The target is a bacterial tetratricopeptide repeat protein, or possibly one domain of it. Its binding site spans helices, strands and loops, and mixes aromatic and aliphatic surfaces with acidic side chains.

Target sequence: MTTFFKLSVLLLGTAIAQISAAEISYEQELKQGCAKIKSYAQLGKKYYDQRDYAKAIDQFELQASWTHFCILNQEESGSKLTARDMDLANNNVGLSYAKSGQPLWARAWFLRDGTTDTSRFNLKQLPPPAISSSLEGTYVRPNGFGQWYYVFVSKKAKSYQIDFQGYYFGLRGLIYGPNMGNFTIQMPLSQKQAQYRYQDCKIDLAFNADTKIGQFITIKQSESDSACGFGHNVFADGIYQKVESDLNQKTSKGSP

The starting design is a 63-residue minibinder: MSRFEQYRRLFRRLRRGPDSPFFRMFVRWLRRRYGLEFLREVASDLSDDDFDDLLDSLDSSPF

Structure prediction before any mutation:
Amino acid sequence: MTTFFKLSVLLLGTAIAQISAAEISYEQELKQGCAKIKSYAQLGKKYYDQRDYAKAIDQFELQASWTHFCILNQEESGSKLTARDMDLANNNVGLSYAKSGQPLWARAWFLRDGTTDTSRFNLKQLPPPAISSSLEGTYVRPNGFGQWYYVFVSKKAKSYQIDFQGYYFGLRGLIYGPNMGNFTIQMPLSQKQAQYRYQDCKIDLAFNADTKIGQFITIKQSESDSACGFGHNVFADGIYQKVESDLNQKTSKGSP
Amino acid sequence: MSRFEQYRRLFRRLRRGPDSPFFRMFVRWLRRRYGLEFLREVASDLSDDDFDDLLDSLDSSPF
Repeated sequence: MTTFFKLSVLLLGTAIAQISAAEISYEQELKQGCAKIKSYAQLGKKYYDQRDYAKAIDQFELQASWTHFCILNQEESGSKLTARDMDLANNNVGLSYAKSGQPLWARAWFLRDGTTDTSRFNLKQLPPPAISSSLEGTYVRPNGFGQWYYVFVSKKAKSYQIDFQGYYFGLRGLIYGPNMGNFTIQMPLSQKQAQYRYQDCKIDLAFNADTKIGQFITIKQSESDSACGFGHNVFADGIYQKVESDLNQKTSKGSP
Repeated sequence: MSRFEQYRRLFRRLRRGPDSPFFRMFVRWLRRRYGLEFLREVASDLSDDDFDDLLDSLDSSPF
């Protein structure tokens, strides 16, 4: 009885310490990251003014990522950031992509959280979206928390290979990790539609183009996240606009 | 696709913003859940020096 009690107390003490350390580390990291948003904005502007748009993009994406994360964790962070701050961050990223000669990425960032007066003005300054004869490229849809869902389309000998990559970090992502959903399908080069099937789940993909966003994929999902074999809060539904026409595994964001 | 390959793909996508909340959360979670050797394998594209820099960044203030 005494030895068993001592072992139980030791295990309980270890578990309590782990939980306390994780929560303190999470909240401390959140507050420190939220406090750096101003620095990311200032550095981004500095690099932008120096015409170093690659470094400006890096800093402004940190501004956007942390702004969104701090808004969603406002109670723990103590931040007073608003949707206006989020819009500013998204447009800073978009402007930097535009200046770097990447107008499809700029368009995606300007449209990320819907249209505002600022994003509408910036969209008007972009050239019409380029449309390629090939379906190959990187396609993106906004994901909550300042992130993107990705569809990668690579041209193979007889088909396009289509890779969907979705994930979701909850508020306690340090404890539970990411929820994920992936699929890969093949589509004959002559076709502009494909279907993924998993048990009763059907996910239909249709390639299209218009003058507003250029080339895009519409994805329609018939079932819920778990019924489609995805982790909680991972959904493929939506419109994925093309942002890159070339896949470069070493430099492309989230490339397989 | 294996869980390892899913984590490796996610690592590559997120590593462009090593100070981002999502990259830091993911890498710390991987280390805690699976240990350092597994994290080294997930981060196989990093040189040993870059991997050591990553660990130093995670063990210090996020800034």

All structures and binding outcomes here are computed, not measured. Each mutant is made from, and compared with, the baseline, meaning the best design so far. Mutated positions always belong to the binder.

## Positions 22 and 62

What follows from F to A at position 22 and P to A at position 62? In helix 2, F22 rests against target F69, F145, Q147 and F169, while loop residue P62 meets target E29.

Predicted affinity rises, and both mutations enter the baseline. A22 keeps target Q147 and F169, and A62 has no lasting contact. A smaller residue may seat helix 2 better, though either mutation could be responsible.

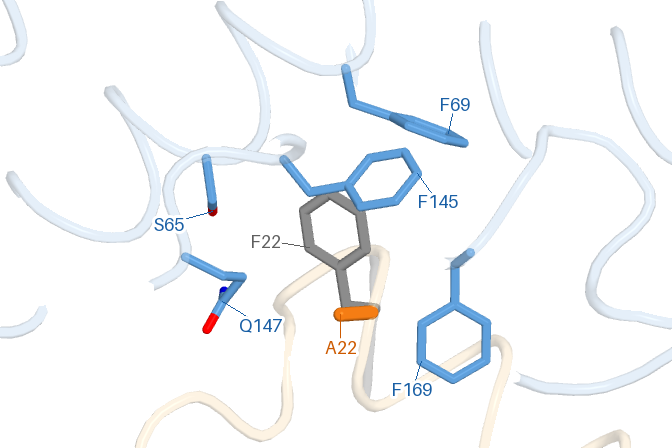
F to A at position 22 near target F69, Q147 and F169, with the old side chain gray, the new one orange and target residues blue. Here and below, any dashes link polar atoms that lie close in one sampled model; a bond that most other predictions lack is treated as absent in the text.

## Positions 10, 24 and 63

How do L to F at position 10, R to K at position 24 and F to E at position 63 fare? L10 touches target Y167 and P178, R24 forms a salt bridge with target E29, and F63 lies against target S25, Q28 and E29.

The mutant is predicted to bind worse and is dropped. F10 trades target P178 for M180, K24 loses the salt bridge and sits near the target's like-charged K36, and E63 only grazes the surface. Poorer charge pairing and packing may both contribute.

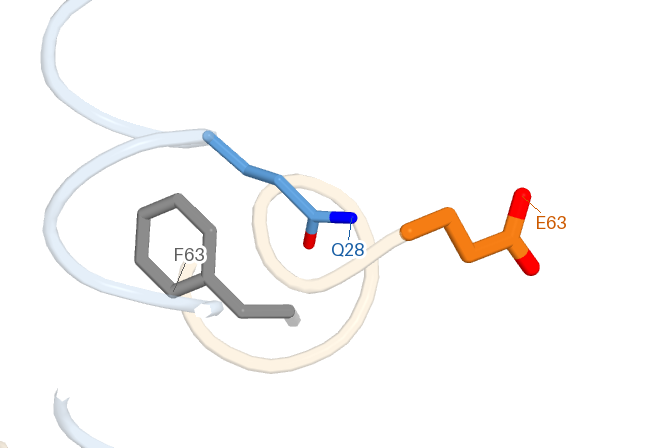
F to E at position 63 near target Q28, with the old binder laid onto the new pose.

## Position 17

Does G to N at position 17 matter? This loop glycine has no stable contact with the target.

Predicted binding is improved, and N17 joins the baseline. Its amide forms a hydrogen bond to target E61, a plausible source of the gain, since glycine has no side chain to offer.

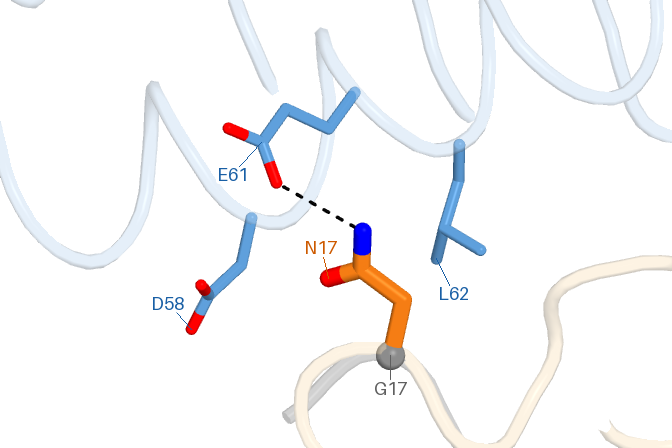
G to N at position 17 beside target D58, E61 and L62.

## Positions 9, 29 and 60

What about R to N at position 9, W to Y at position 29 and S to A at position 60? R9 pairs with target D163 and touches Q165. W29 covers target L174 through P178 and hydrogen-bonds to the I175 backbone, while S60 brushes target I24.

The combination is predicted to be neutral, so the baseline stays. N9 loses the salt bridge and A60 has no steady partner, but Y29 still covers target Y176 through P178, and binder M1 reaches target N182. The lost bonds may be dispensable or compensated.

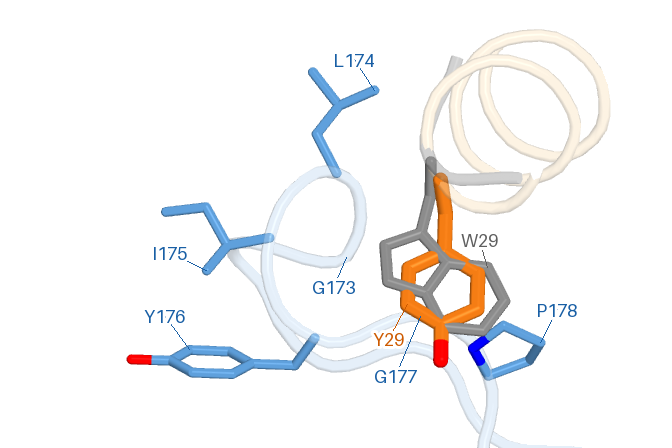
W to Y at position 29 against target G173 through P178.

## Positions 7 and 9

What happens with Y to N at position 7 and R to Y at position 9? Y7 leans on target M180, and R9 engages target D163 and Q165.

Predicted affinity falls sharply, and neither mutation is kept. The binder cannot be placed reliably, so no contacts are available to explain the result.

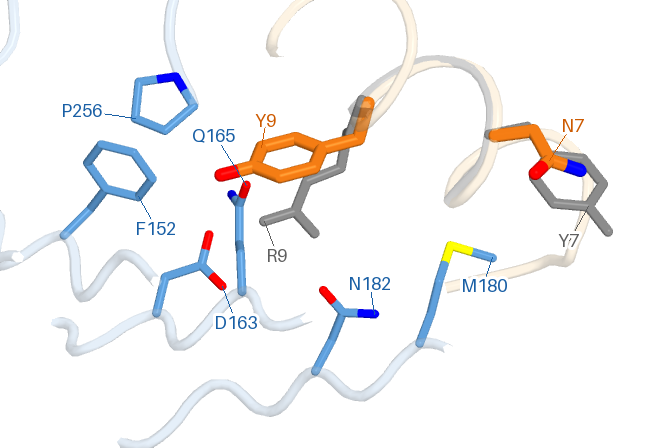
Y to N at position 7 and R to Y at position 9, laid onto the earlier design's pose near target D163, Q165 and M180.

## Positions 6 and 16

What is the effect of Q to I at position 6 and R to Y at position 16? Q6 contacts target M180, and R16 skims target T251.

The modelled interaction gets weaker, leaving the baseline in place. I6 retains target M180, while Y16 hydrogen-bonds to the target's K250 backbone and meets S252 and K253. These added contacts do not explain the decline.

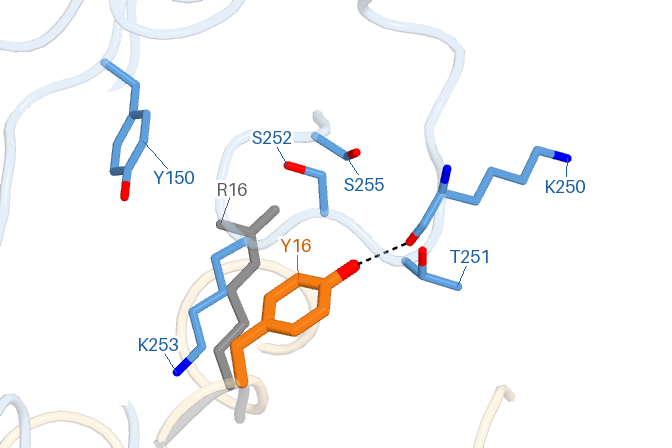
R to Y at position 16 near target K250, S252 and K253.

## Positions 15 and 21

How do R to Q at position 15 and P to I at position 21 play out? R15 has no regular target partner, whereas P21 nestles against target S65, W66 and F69.

Predicted binding is greatly reduced, and the mutant is discarded. I21 exchanges target S65 for F145, and binder W29 loses its hydrogen bond to target I175. Since Q15 also makes no steady contact, the likelier cause is the branched isoleucine shifting helix 2.

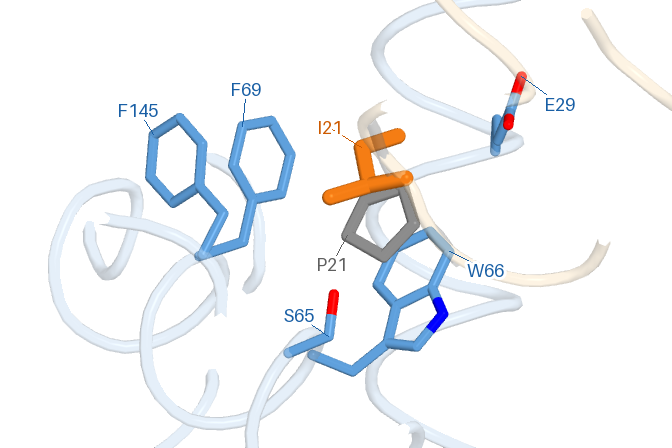
P to I at position 21 among target S65, W66, F69 and F145.

## Positions 29, 50 and 58

What comes of W to Y at position 29, D to E at position 50 and L to F at position 58? W29 lies along target L174 through P178, while D50 and L58, in helix 4, lack steady target contacts.

This mutant is predicted to bind better, and all three mutations carry forward. Y29 keeps target G177 and P178, and E50 remains unengaged. F58 meets target E23 and forms a backbone-to-backbone hydrogen bond with I24. Binder S60 bonds to the target's A22 backbone, although binder N17 loses its bond. The new backbone pairing may drive the gain, but no mutation is tested alone.

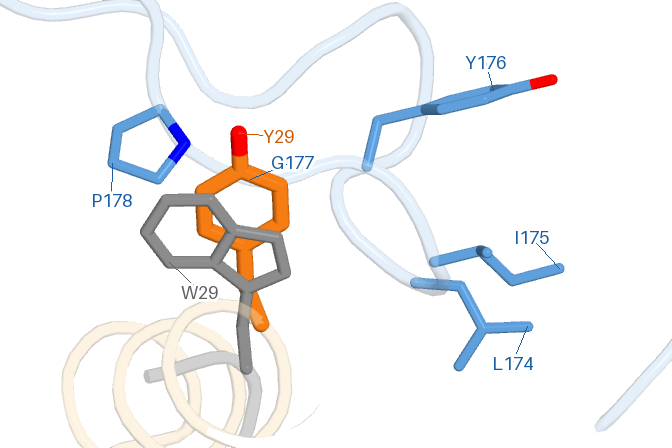
W to Y at position 29 beside target L174 through P178.

## Position 28

What does R to W at position 28 do? R28 forms salt bridges with target E23 and E29, bonds to the I24 backbone and rests on Y26.

It is predicted to be strongly deleterious, so R28 stays. W28 hydrogen-bonds to target E29 and touches L174, but both salt bridges vanish, as does binder F58's backbone bond. This acidic patch appears to need a positive charge.

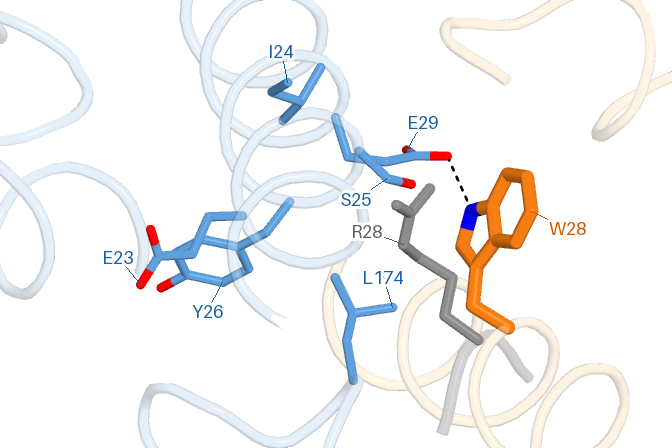
R to W at position 28 near target E23, E29 and L174.

## Position 14

How does the design respond to L to A at position 14? In helix 1, L14 sits against target Q147.

Predicted affinity falls steeply, and the baseline keeps leucine. A14 loses that contact, and binder R28, F58 and S60 each lose a bond to the target backbone. Leucine's bulk may help position the whole binder.

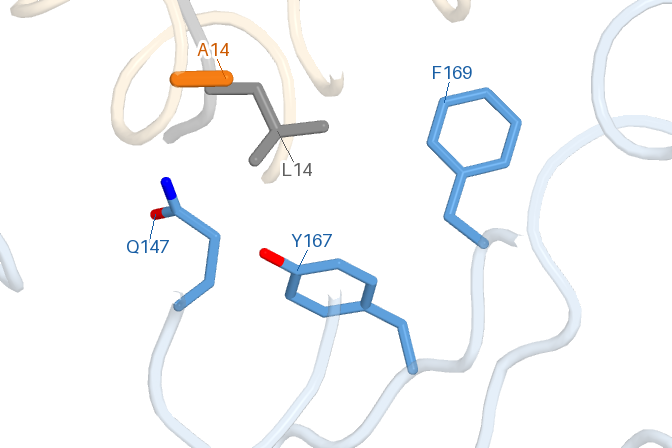
L to A at position 14 near target Q147, Y167 and F169.

## Positions 22 and 63

Where do A to G at position 22 and F to D at position 63 lead? A22 touches target Q147 and F169, and F63 touches target I24 and Q32.

Predicted binding is reduced, so neither is adopted. G22 hardly reaches target F169, and D63 only brushes target Q32. Both remove nonpolar surface, and glycine may also loosen the helix.

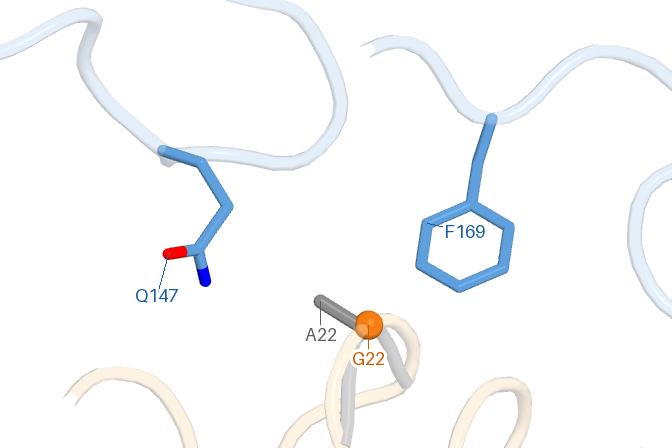
A to G at position 22 beside target Q147 and F169.

## Positions 24 and 58

What if R to K at position 24 accompanies F to Y at position 58? R24 pairs with target E29, while F58 holds target E23 and I24.

The modelled interaction gets much weaker, and the baseline stands. K24 touches target W66 instead, Y58 disengages, and binder S60 loses its backbone pairing with target A22. Lysine again misses the salt bridge, suggesting that arginine's reach and shape matter alongside its charge.

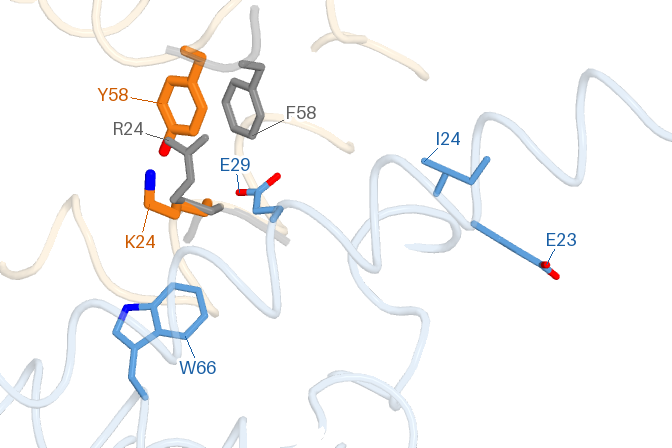
R to K at position 24 and F to Y at position 58, with target E23, I24, E29 and W66.

## Positions 6 and 58

How about Q to W at position 6 with F to Y at position 58? Q6 lies on target M180, and F58 adjoins target E23 and I24.

The pair is predicted to be deleterious and is left behind. W6 touches target M180 and N182. Y58 keeps the backbone bond but loses target E23, and binder M25 leaves target Y26 and E29. The added hydroxyl may fit poorly, though W6 could also contribute.

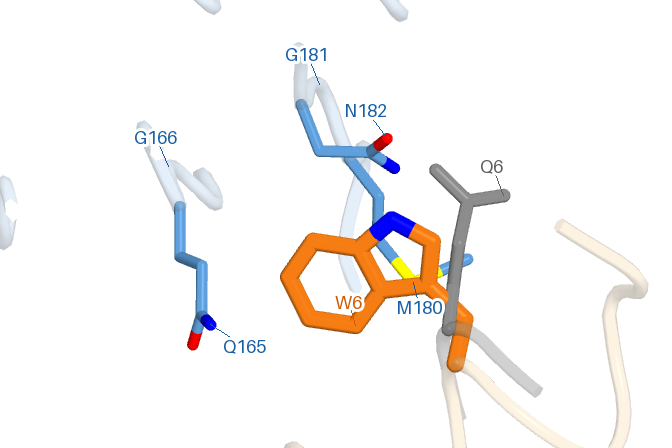
Q to W at position 6 near target M180 and N182.

## Positions 9, 13 and 19

What results from R to Y at position 9, R to L at position 13 and D to V at position 19? R9 pairs with target D163. R13 lies on target Y150 and F152 and hydrogen-bonds to Q165, while D19 meets target L62 and W66.

The mutant is predicted to bind far worse and is set aside. Y9 touches only target P256, and L13 only target Y150, whereas V19 preserves the old contacts. Losing the arginines' interactions with the target strands is the likeliest cause.

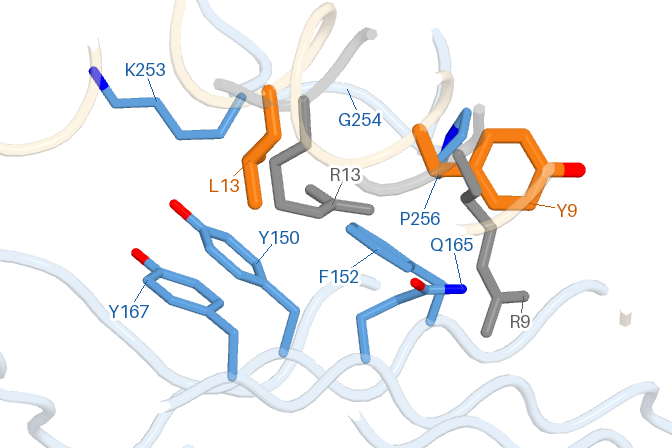
R to Y at position 9 and R to L at position 13 near target Y150, F152, Q165 and P256.

## Position 26

Does F to H at position 26 make a difference? F26 presses against target F169 and P178.

Predicted affinity falls, so F26 remains. H26 makes only glancing contact with target P178. Its smaller, more polar ring probably suits this hydrophobic patch less well.

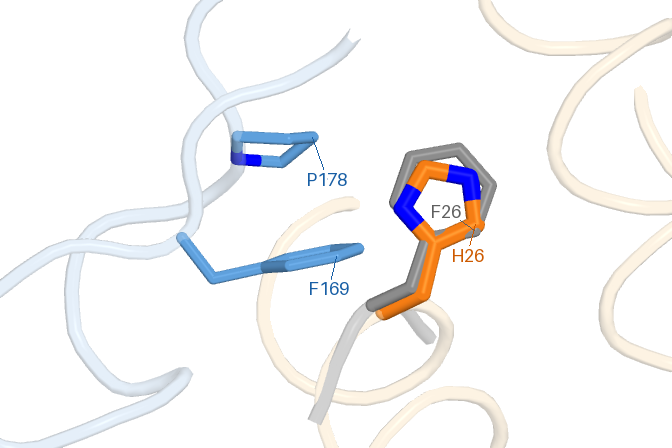
F to H at position 26 beside target F169 and P178.

## The overall picture

The best design combines A22, A62, N17, Y29, E50 and F58, and is predicted to bind far better than the start.

Its sequence: MSRFEQYRRLFRRLRRNPDSPAFRMFVRYLRRRYGLEFLREVASDLSDDEFDDLLDSFDSSAF

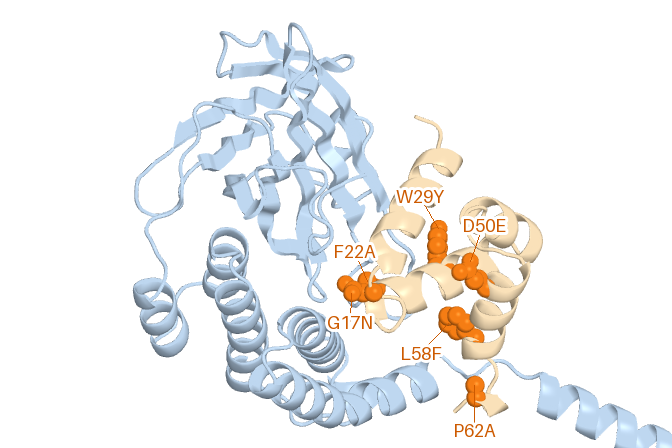
The whole final complex, with the target pale blue, the binder pale orange and side chains that differ from the start as orange spheres.

What does this target want from a binder? The predictions favor arginines at binder positions 24 and 28, facing the target's acidic E23 and E29 patch, and probably at 13, against the strands. They favor nonpolar packing from binder L14 and F26 and, on evidence from combined mutations, P21, a small alanine at 22, and phenylalanines at 58 and 63. Position 29 appears to accept either tryptophan or tyrosine.

The predictions argue against tryptophan at 28, alanine at 14 and histidine at 26. Less certainly, because other mutations accompany them, they also disfavor tyrosine at 9 or 58, isoleucine at 21, glycine at 22, lysine at 24 and acidic residues at 63.